# Edits to a helical minibinder against a TlpA family protein disulfide reductase

The site on this TlpA family protein disulfide reductase from Polaromonas sp. posed a mixed chemical problem. Aromatic and aliphatic side chains lay among basic residues and loops with exposed backbone, so a binder had to cover nonpolar surface without stranding polar groups. All structures and binding outcomes here were computed, and none was measured.

Target: MKPDETKRNALILATAFAALGTGIAAYWWQVKKWRIFQFLKSPENDLQPNLWEQVFETPTGTKFELASLRAKPLLINFWATWCPPCVEELPLLDRFFVENQSNGIQILGLAVDKAEAVNSFLRKTPLSFPIAITGASGITLSKSWGNLSAGLPFSILLDANGHIMQRKMGKLNSSDLTTWLAALTSQKLTS

Starting binder: SEEIKELKKFQRQRLIMHKEQVKGMREHGQSEEDIEEVRRNFLIFKKETSSLILQLKLEEAAQ

Predicted structure:
């Protein structure tokens, strides 16, 4: 007489289904979380092919080679004179540059604008860090560096090896820059 | 879910930023061709984020 063997086997199967379902749900929860994280964080490969081959014009028409800024941490800021939040963040970036220049931190402003407009702006609002001109194609360049919405302002932080460490779509604030400086300090200690 | 709410918030914040950018471009005489390029790029972003939101909602309903 084995009436409990059938019930025991049914309980084992039900328990196995519940455990399997719990495991499948946990797996898909992790996949969903990872997919959201990956979408918001930018592509997994942070190296941009031919990054250091980029050449821009300065506002005065001379050539600016991005390679001249290699081997040190570099903040690249995409901005324009027609972009009010871009202009609003420039004094903060200029102060950050001046305060951290001795730490080897470099800033490059890439203006998605015309040289004439940038020259006129800089005569009124001088900046301590270099400015280069991309023209309208700067939006496409910024997208290749993780500017998903193609909006301005957009900023990236490169380590000394050219890996993108941080990205910000939108206006930078003091908290962002504090976080970015801490990231560079942490990496320097571990490299 | 919290992840869907954060993604919707992200999309809405980028829409506000996009509208401000287009307005600024027009006020400063940027060409309609350049403005249309910016709009096209934002539309791609909006479609991609909306698709992800829908996919996450469907996955939650299946659980």
């Amino acid at each position: 007489m084995k009436p409990d063997e059938t019930k025991r086997n049914a309980l084992i199967l039900a328990t196995a289904f519940a455990a399997l379902g719990t495991g499948i749900a946990a797996y898909w929860w992790q996949v969903k979380k990872w997919r959201i994280f990956q979408f918001l964080k930018s592509p997994e490969n942070d190296l941009q092919p031919n990054l250091w081959e980029q050449v821009f014009e300065t506002p005065t028409g001379t050539k600016f080679e991005l390679a001249s800024l290699r081997a040190k941490p570099l903040l690249i800021n995409f901005w324009a004179t027609w972009c009010p939040p871009c202009v609003e963040e420039l004094p903060l970036l200029d102060r950050f540059f001046v305060e951290n220049q001795s730490n080897g931190i470099q800033i490059l402003g890439l203006a998605v604008d015309k040289a004439e407009a940038v020259n006129s702006f800089l005569r009124k609002t001088p900046l301590s860090f270099p400015i280069a001109i991309t023209g309208a194609s700067g939006i496409t360049l910024s997208k290749s560096w993780g500017n998903l919405s193609a909006g301005l302002p957009f900023s990236i932080l490169l380590d000394a090896n050219g890996h993108i460490m941080q990205r910000k779509m939108g206006k930078l604030n003091s908290s962002d820059l504090t976080t970015w400086l801490a990231a560079l300090t942490s990496q320097k200690l571990t490299s | 879910s919290e992840e869907i709410k954060e993604l919707k918030k992200f999309q809405r914040q980028r829409l506000i930023m996009h509208k401000e950018q287009v307005k600024g471009m027009r006020e400063h005489g940027q060409s309609e061709e350049d403005i249309e390029e910016v709009r096209r790029n934002f539309l791609i972003f909006k479609k991609e984020t909306s698709s992800l939101i829908l996919q996450l909602k469907l996955e939650e309903a299946a659980q």

The 63-residue binder met the target through two helices joined by a loop. Each mutant was made from, and compared with, the best design so far, called the incumbent. Edited residues belong to the binder, and their contact partners belong to the target.

## Gln30→Arg

Gln30, in the binder's loop, rested against target Trp82. With arginine there, predicted binding was reduced. The new side chain only grazed Trp82 and Val112, and the weaker ring contact probably outweighed contacts gained elsewhere with target Met169 and Lys32.

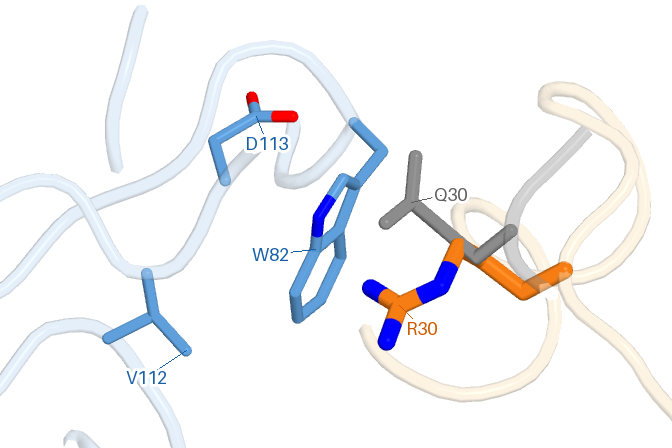
Gln30→Arg near Trp82, Val112 and Asp113, with the old side chain gray, the new one orange and target residues blue. Here and below, any dashes link polar atoms that lie close in one sampled model; some don't hold up in repeat predictions, and the text doesn't count them.

## Phe10→Val

Phe10, on the first helix, lay against target Leu40 and Met169. Valine caused a large predicted loss. The mutant could not be placed reliably on the target, suggesting that the short, branched side chain failed to span this hydrophobic patch.

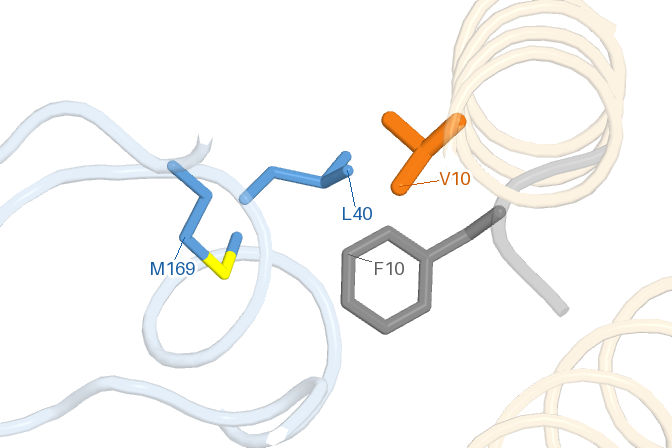
Phe10→Val beside target Leu40 and Met169.

## Phe45→Met

Phe45, on the second helix, contacted Leu148 and Ser149 in a target loop. Predicted affinity decreased sharply with methionine. No dependable binding mode emerged, so a flexible hydrophobic chain was apparently a poor substitute for the flat ring.

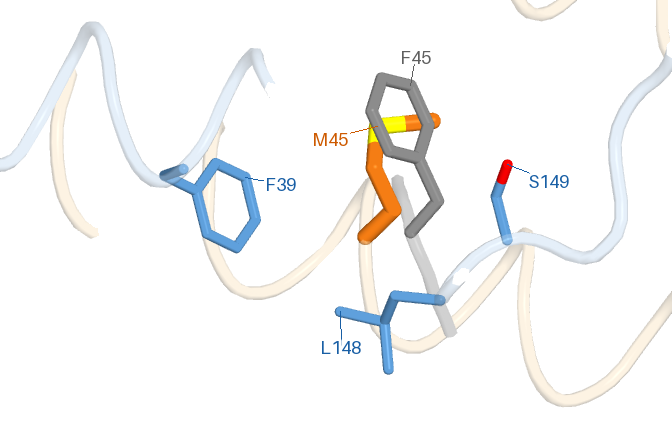
Phe45→Met with target Phe39, Leu148 and Ser149.

## Gly24→Asn

Gly24, on the first helix, made only glancing contact with target Trp82. The asparagine mutant ranked better and became the incumbent. Asn24 reached target Pro84, plausibly filling space that glycine left empty. Elsewhere, binder Arg14 gained a hydrogen bond to the Met169 backbone, while binder Met17 loosened from Gly170.

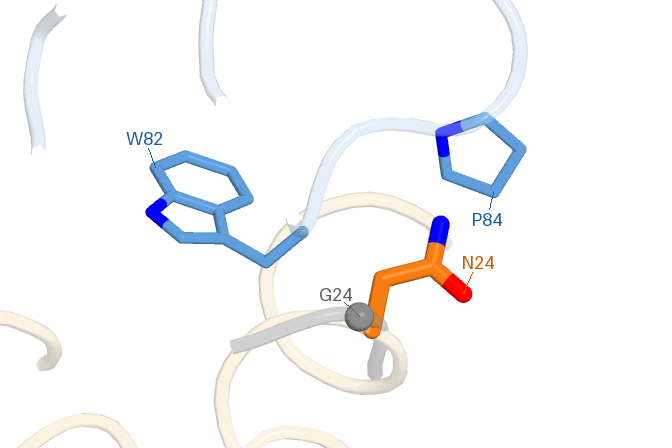
Gly24→Asn next to target Trp82 and Pro84.

## Glu37→Leu

Glu37, on the second helix, formed a hydrogen bond with target Thr140. Leucine gave a predicted gain and was carried forward. It settled against Ala136, and binder Phe42 met Ser149, although Arg14 lost its backbone hydrogen bond. Removing a charge beside a largely nonpolar target helix may have helped.

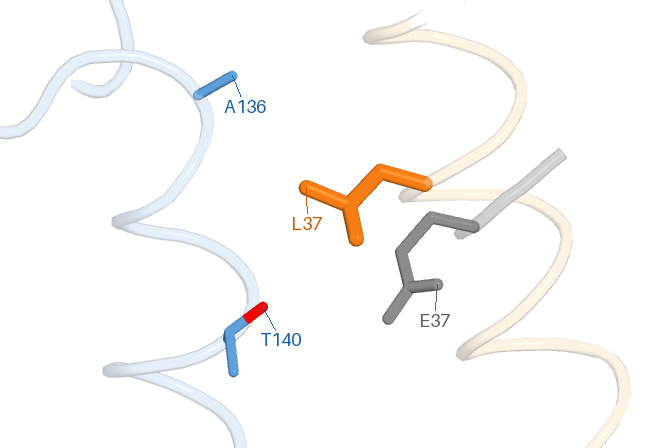
Glu37→Leu with target Ala136 and Thr140.

## Glu60→Ile

Glu60, near the end of the second helix, formed a salt bridge with target Lys32. Predicted binding was essentially unchanged by isoleucine, and the incumbent stayed. Ile60 only brushed Lys32, implying that this peripheral ion pair contributed little.

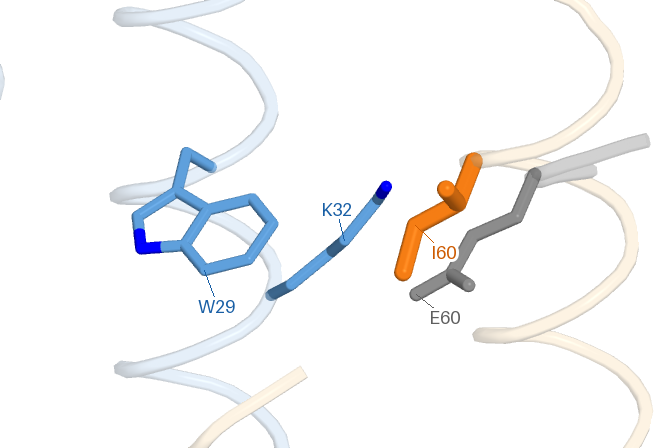
Glu60→Ile near target Trp29 and Lys32.

## Arg14→Tyr

Arg14, on the first helix, leaned on target Ser149. The tyrosine mutant was expected to be a much weaker binder. Tyr14 kept that contact, added Met169 and hydrogen-bonded to its backbone. However, binder Asn41 lost its backbone hydrogen bond to Lys143, and Phe42 left Ser149. The rigid ring may have disturbed the seating of the second helix.

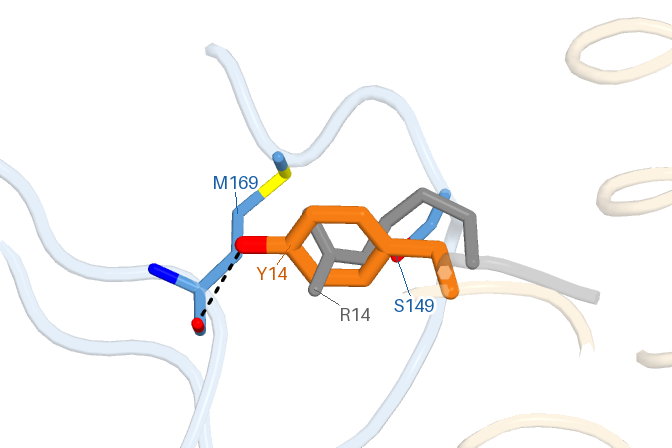
Arg14→Tyr beside target Ser149 and Met169.

## Leu52→Ala

Leu52, on the second helix, touched target Ile36 and Phe39. The alanine mutant ranked about level with the incumbent and was not retained. Ala52 had no persistent partner, and binder Leu37 slipped off Ala136. Although hydrophobic, these contacts appeared dispensable.

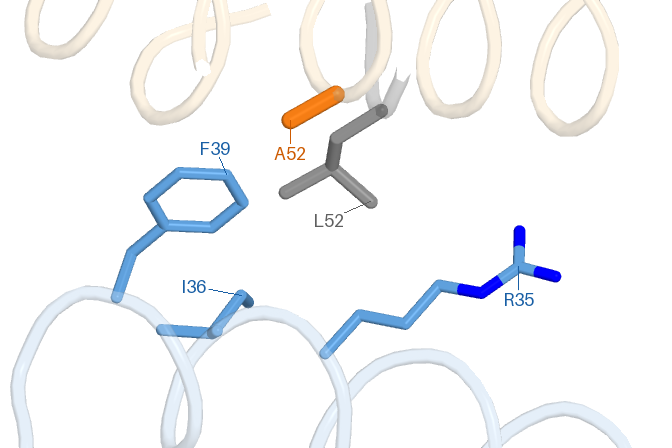
Leu52→Ala with target Arg35, Ile36 and Phe39.

## Met17→Arg

Met17, on the first helix, lightly touched target Leu152 and Gly170. Arginine greatly reduced predicted binding. The modelled complex was too uncertain to interpret, but a large charged group may have been hard to accommodate against these mostly nonpolar loops.

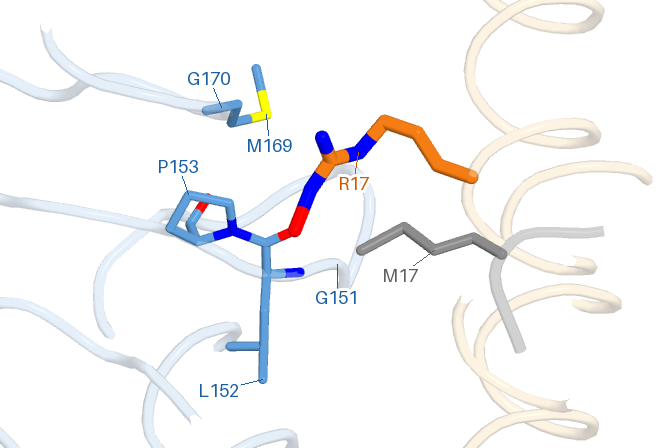
Met17→Arg among target Gly151, Leu152, Pro153, Met169 and Gly170.

## Arg14→Leu

Leucine replaced Arg14, which still contacted target Ser149. Predicted affinity held about steady, and the incumbent remained. Leu14 touched Ser149 and Met169, while binder Leu37 left Ala136 and Asn41 lost its backbone hydrogen bond to Lys143. Arginine's charge thus seemed unnecessary. The same bond had been lost with tyrosine, so it was unlikely to explain that result alone.

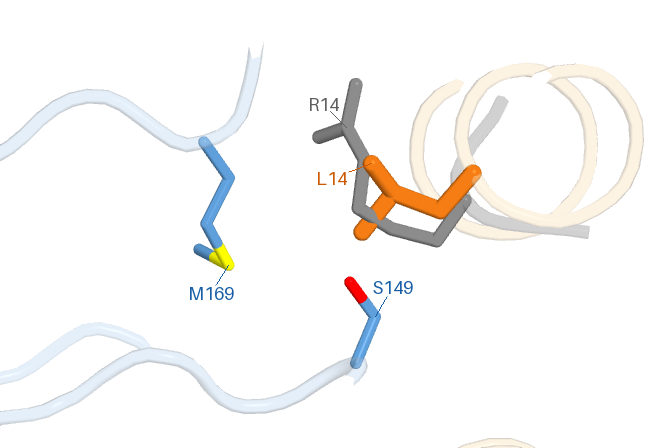
Arg14→Leu beside target Ser149 and Met169.

## Phe45→Asn

Asparagine replaced the Phe45 ring that lay across target Leu148 and Ser149. This mutant ranked far worse. As with methionine, no credible pose was found, consistent with a need for a broad aromatic surface here.

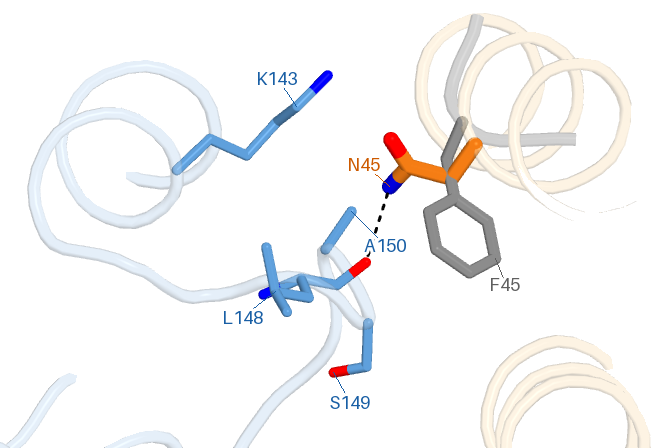
Phe45→Asn with target Lys143, Leu148, Ser149 and Ala150.

## Asn24→His

Asn24 sat against target Pro84. Histidine produced a predicted loss. It retained the proline contact, and binder Arg14 regained its bond to the Met169 backbone, but Phe42 parted from Ser149. These changes did not clearly explain the result, though the ring may have fitted less well than the smaller amide.

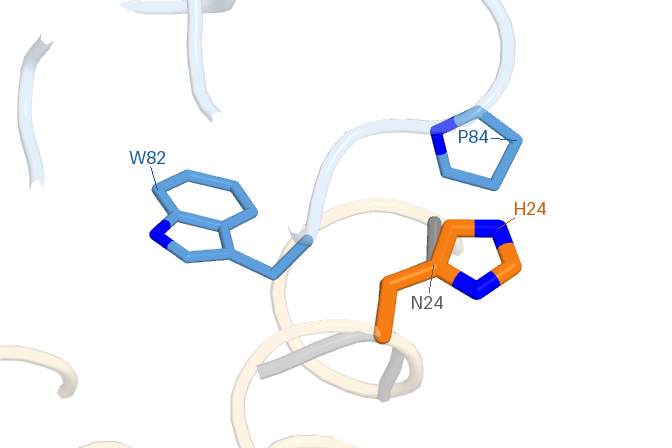
Asn24→His next to target Trp82 and Pro84.

## Arg14→Gln, Asn41→Tyr and Glu48→Asp

Arg14 touched target Ser149. On the second helix, Asn41 contacted Ala150 and Lys143, hydrogen-bonding to the latter, and Glu48 lay against Phe39. With all three edits, predicted affinity increased, and this mutant became the incumbent.

Gln14 contacted Ser149 and Met169, hydrogen-bonding to the serine and to the methionine's backbone. Tyr41 spread across Ile139, Thr140, Lys143 and Ala150, exchanging the Lys143 hydrogen bonds for one to Thr140. Asp48 had no lasting partner. Binder Gln21 also gained a bond to the Ala150 backbone, while Leu37 left Ala136. Wider packing and better hydrogen bonding probably contributed, but no single edit could be credited.

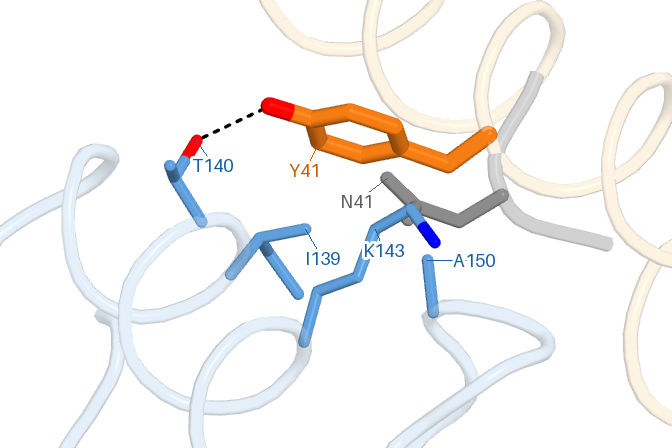
Asn41→Tyr with target Ile139, Thr140, Lys143 and Ala150.

## Leu37→His

Leu37 now only skimmed target Thr140. Histidine left predicted binding about the same and was not adopted. It made no sustained contact, suggesting that the earlier gain at this position owed more to removing glutamate than to leucine's own packing.

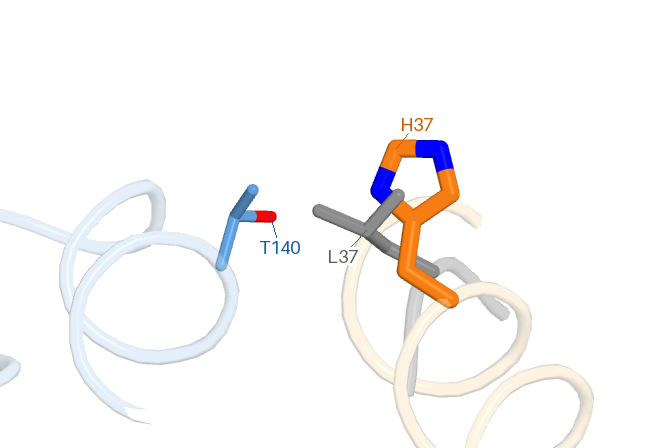
Leu37→His near target Thr140.

## Glu2→Asp

Glu2, at the start of the first helix, had no regular target partner. Aspartate brought neither a predicted gain nor a loss, and the incumbent stood. Asp2 likewise stayed clear of the interface, and a new contact between binder Leu7 and target Phe39 had no evident effect.

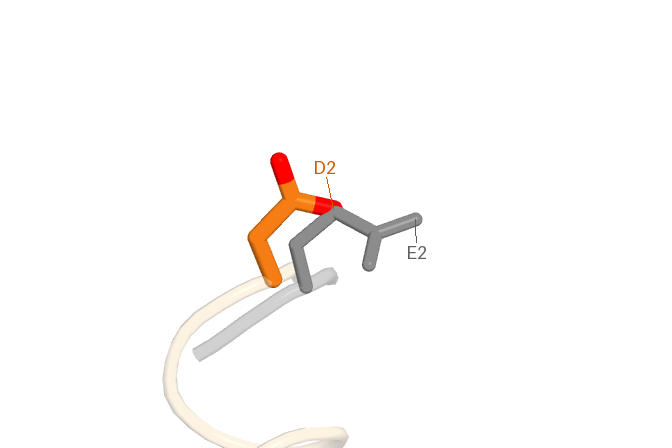
Glu2→Asp, with the old binder laid onto the new pose and no target residue close enough to draw.

## Gln21→Glu

Gln21, on the first helix, contacted target Trp82 and Gly151 and hydrogen-bonded to the backbone of Ala150 and Leu152. Glutamate led to a steep decrease in predicted affinity. The pose shifted and the Ala150 bond disappeared, although the other contacts survived. Glutamate is nearly the same shape but lacks the amide's hydrogen-bond donor, and its charge was probably costly to bury against the loop.

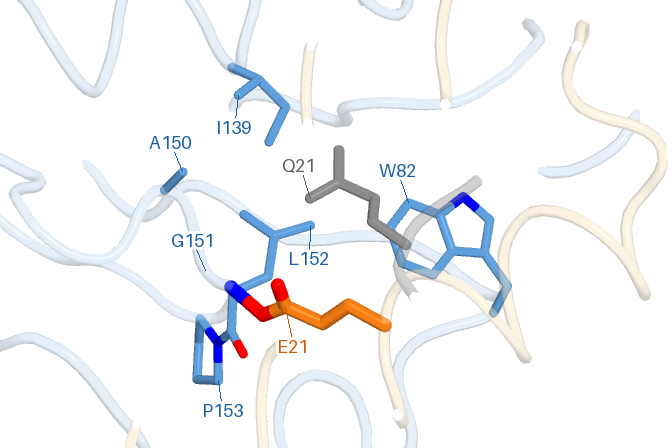
Gln21→Glu among target Trp82, Ile139, Ala150, Gly151, Leu152 and Pro153.

## Glu2→Phe

Phenylalanine replaced Glu2, which still had no consistent target contact. The ranking scarcely moved, so the incumbent was kept. The ring found no stable partner either, indicating that this position probably lay outside the interface.

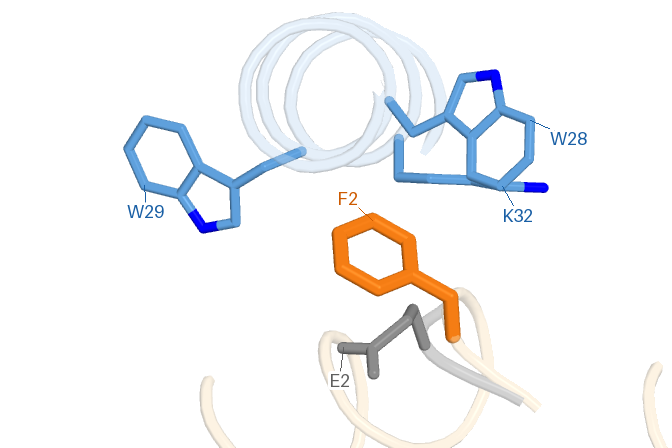
Glu2→Phe with target Trp28, Trp29 and Lys32.

## Gln14→Leu, Val38→Tyr and Leu52→Met

Gln14 contacted and hydrogen-bonded to target Ser149 and Met169. On the second helix, Val38 touched Ile139, and Leu52 touched Phe39. Together, the edits caused a large predicted loss and were discarded.

Leu14 kept only nonpolar contact with Met169, Tyr38 lay against Ala150 and Gly151 instead of Ile139, and Met52 stayed on Phe39. Binder Gln21 lost its bond to Ala150. Lost hydrogen bonds and crowding of the loop by tyrosine were both plausible causes, but the effects could not be separated.

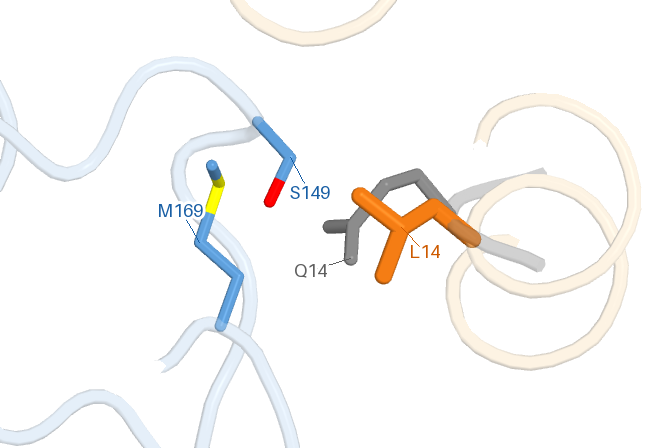
Gln14→Leu beside target Ser149 and Met169.

## The resulting design and the needs of the site

The best design carried Arg14→Gln, Gly24→Asn, Glu37→Leu, Asn41→Tyr and Glu48→Asp. It ranked far better than the starting binder, and its interface was predicted with confidence.

Final binder: SEEIKELKKFQRQQLIMHKEQVKNMREHGQSEEDIELVRRYFLIFKKDTSSLILQLKLEEAAQ

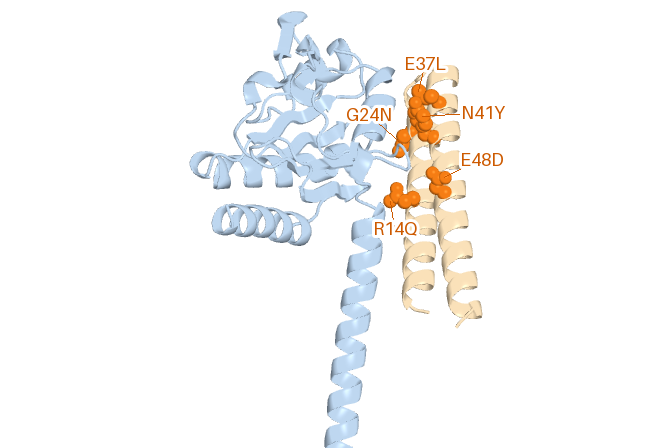
The whole final complex, with the target pale blue, the binder pale orange and side chains that differ from the start as orange spheres.

The predictions favored aromatic anchors combined with neutral hydrogen-bonding groups. Binder Phe10 covered target Leu40 and Met169, Phe45 covered Leu148, Ser149 and Met169, and Gln21 presented an amide to the backbone of Ala150 and Leu152. Gln14 at target Ser149 and Met169 and Tyr41 along the Ile139–Lys143 stretch were favored as part of a combined change. Near target Trp82 and Pro84, the preferred binder residues were the amides Gln30 and Asn24. Position 37 fared better uncharged, whereas positions 2, 52 and 60 tolerated the single edits tried.

The predictions argued against giving up the binder's rings at 10 or 45, adding rings at 14 or 24, and introducing charge at 17, 21 or 30, where side chains met the target's loops.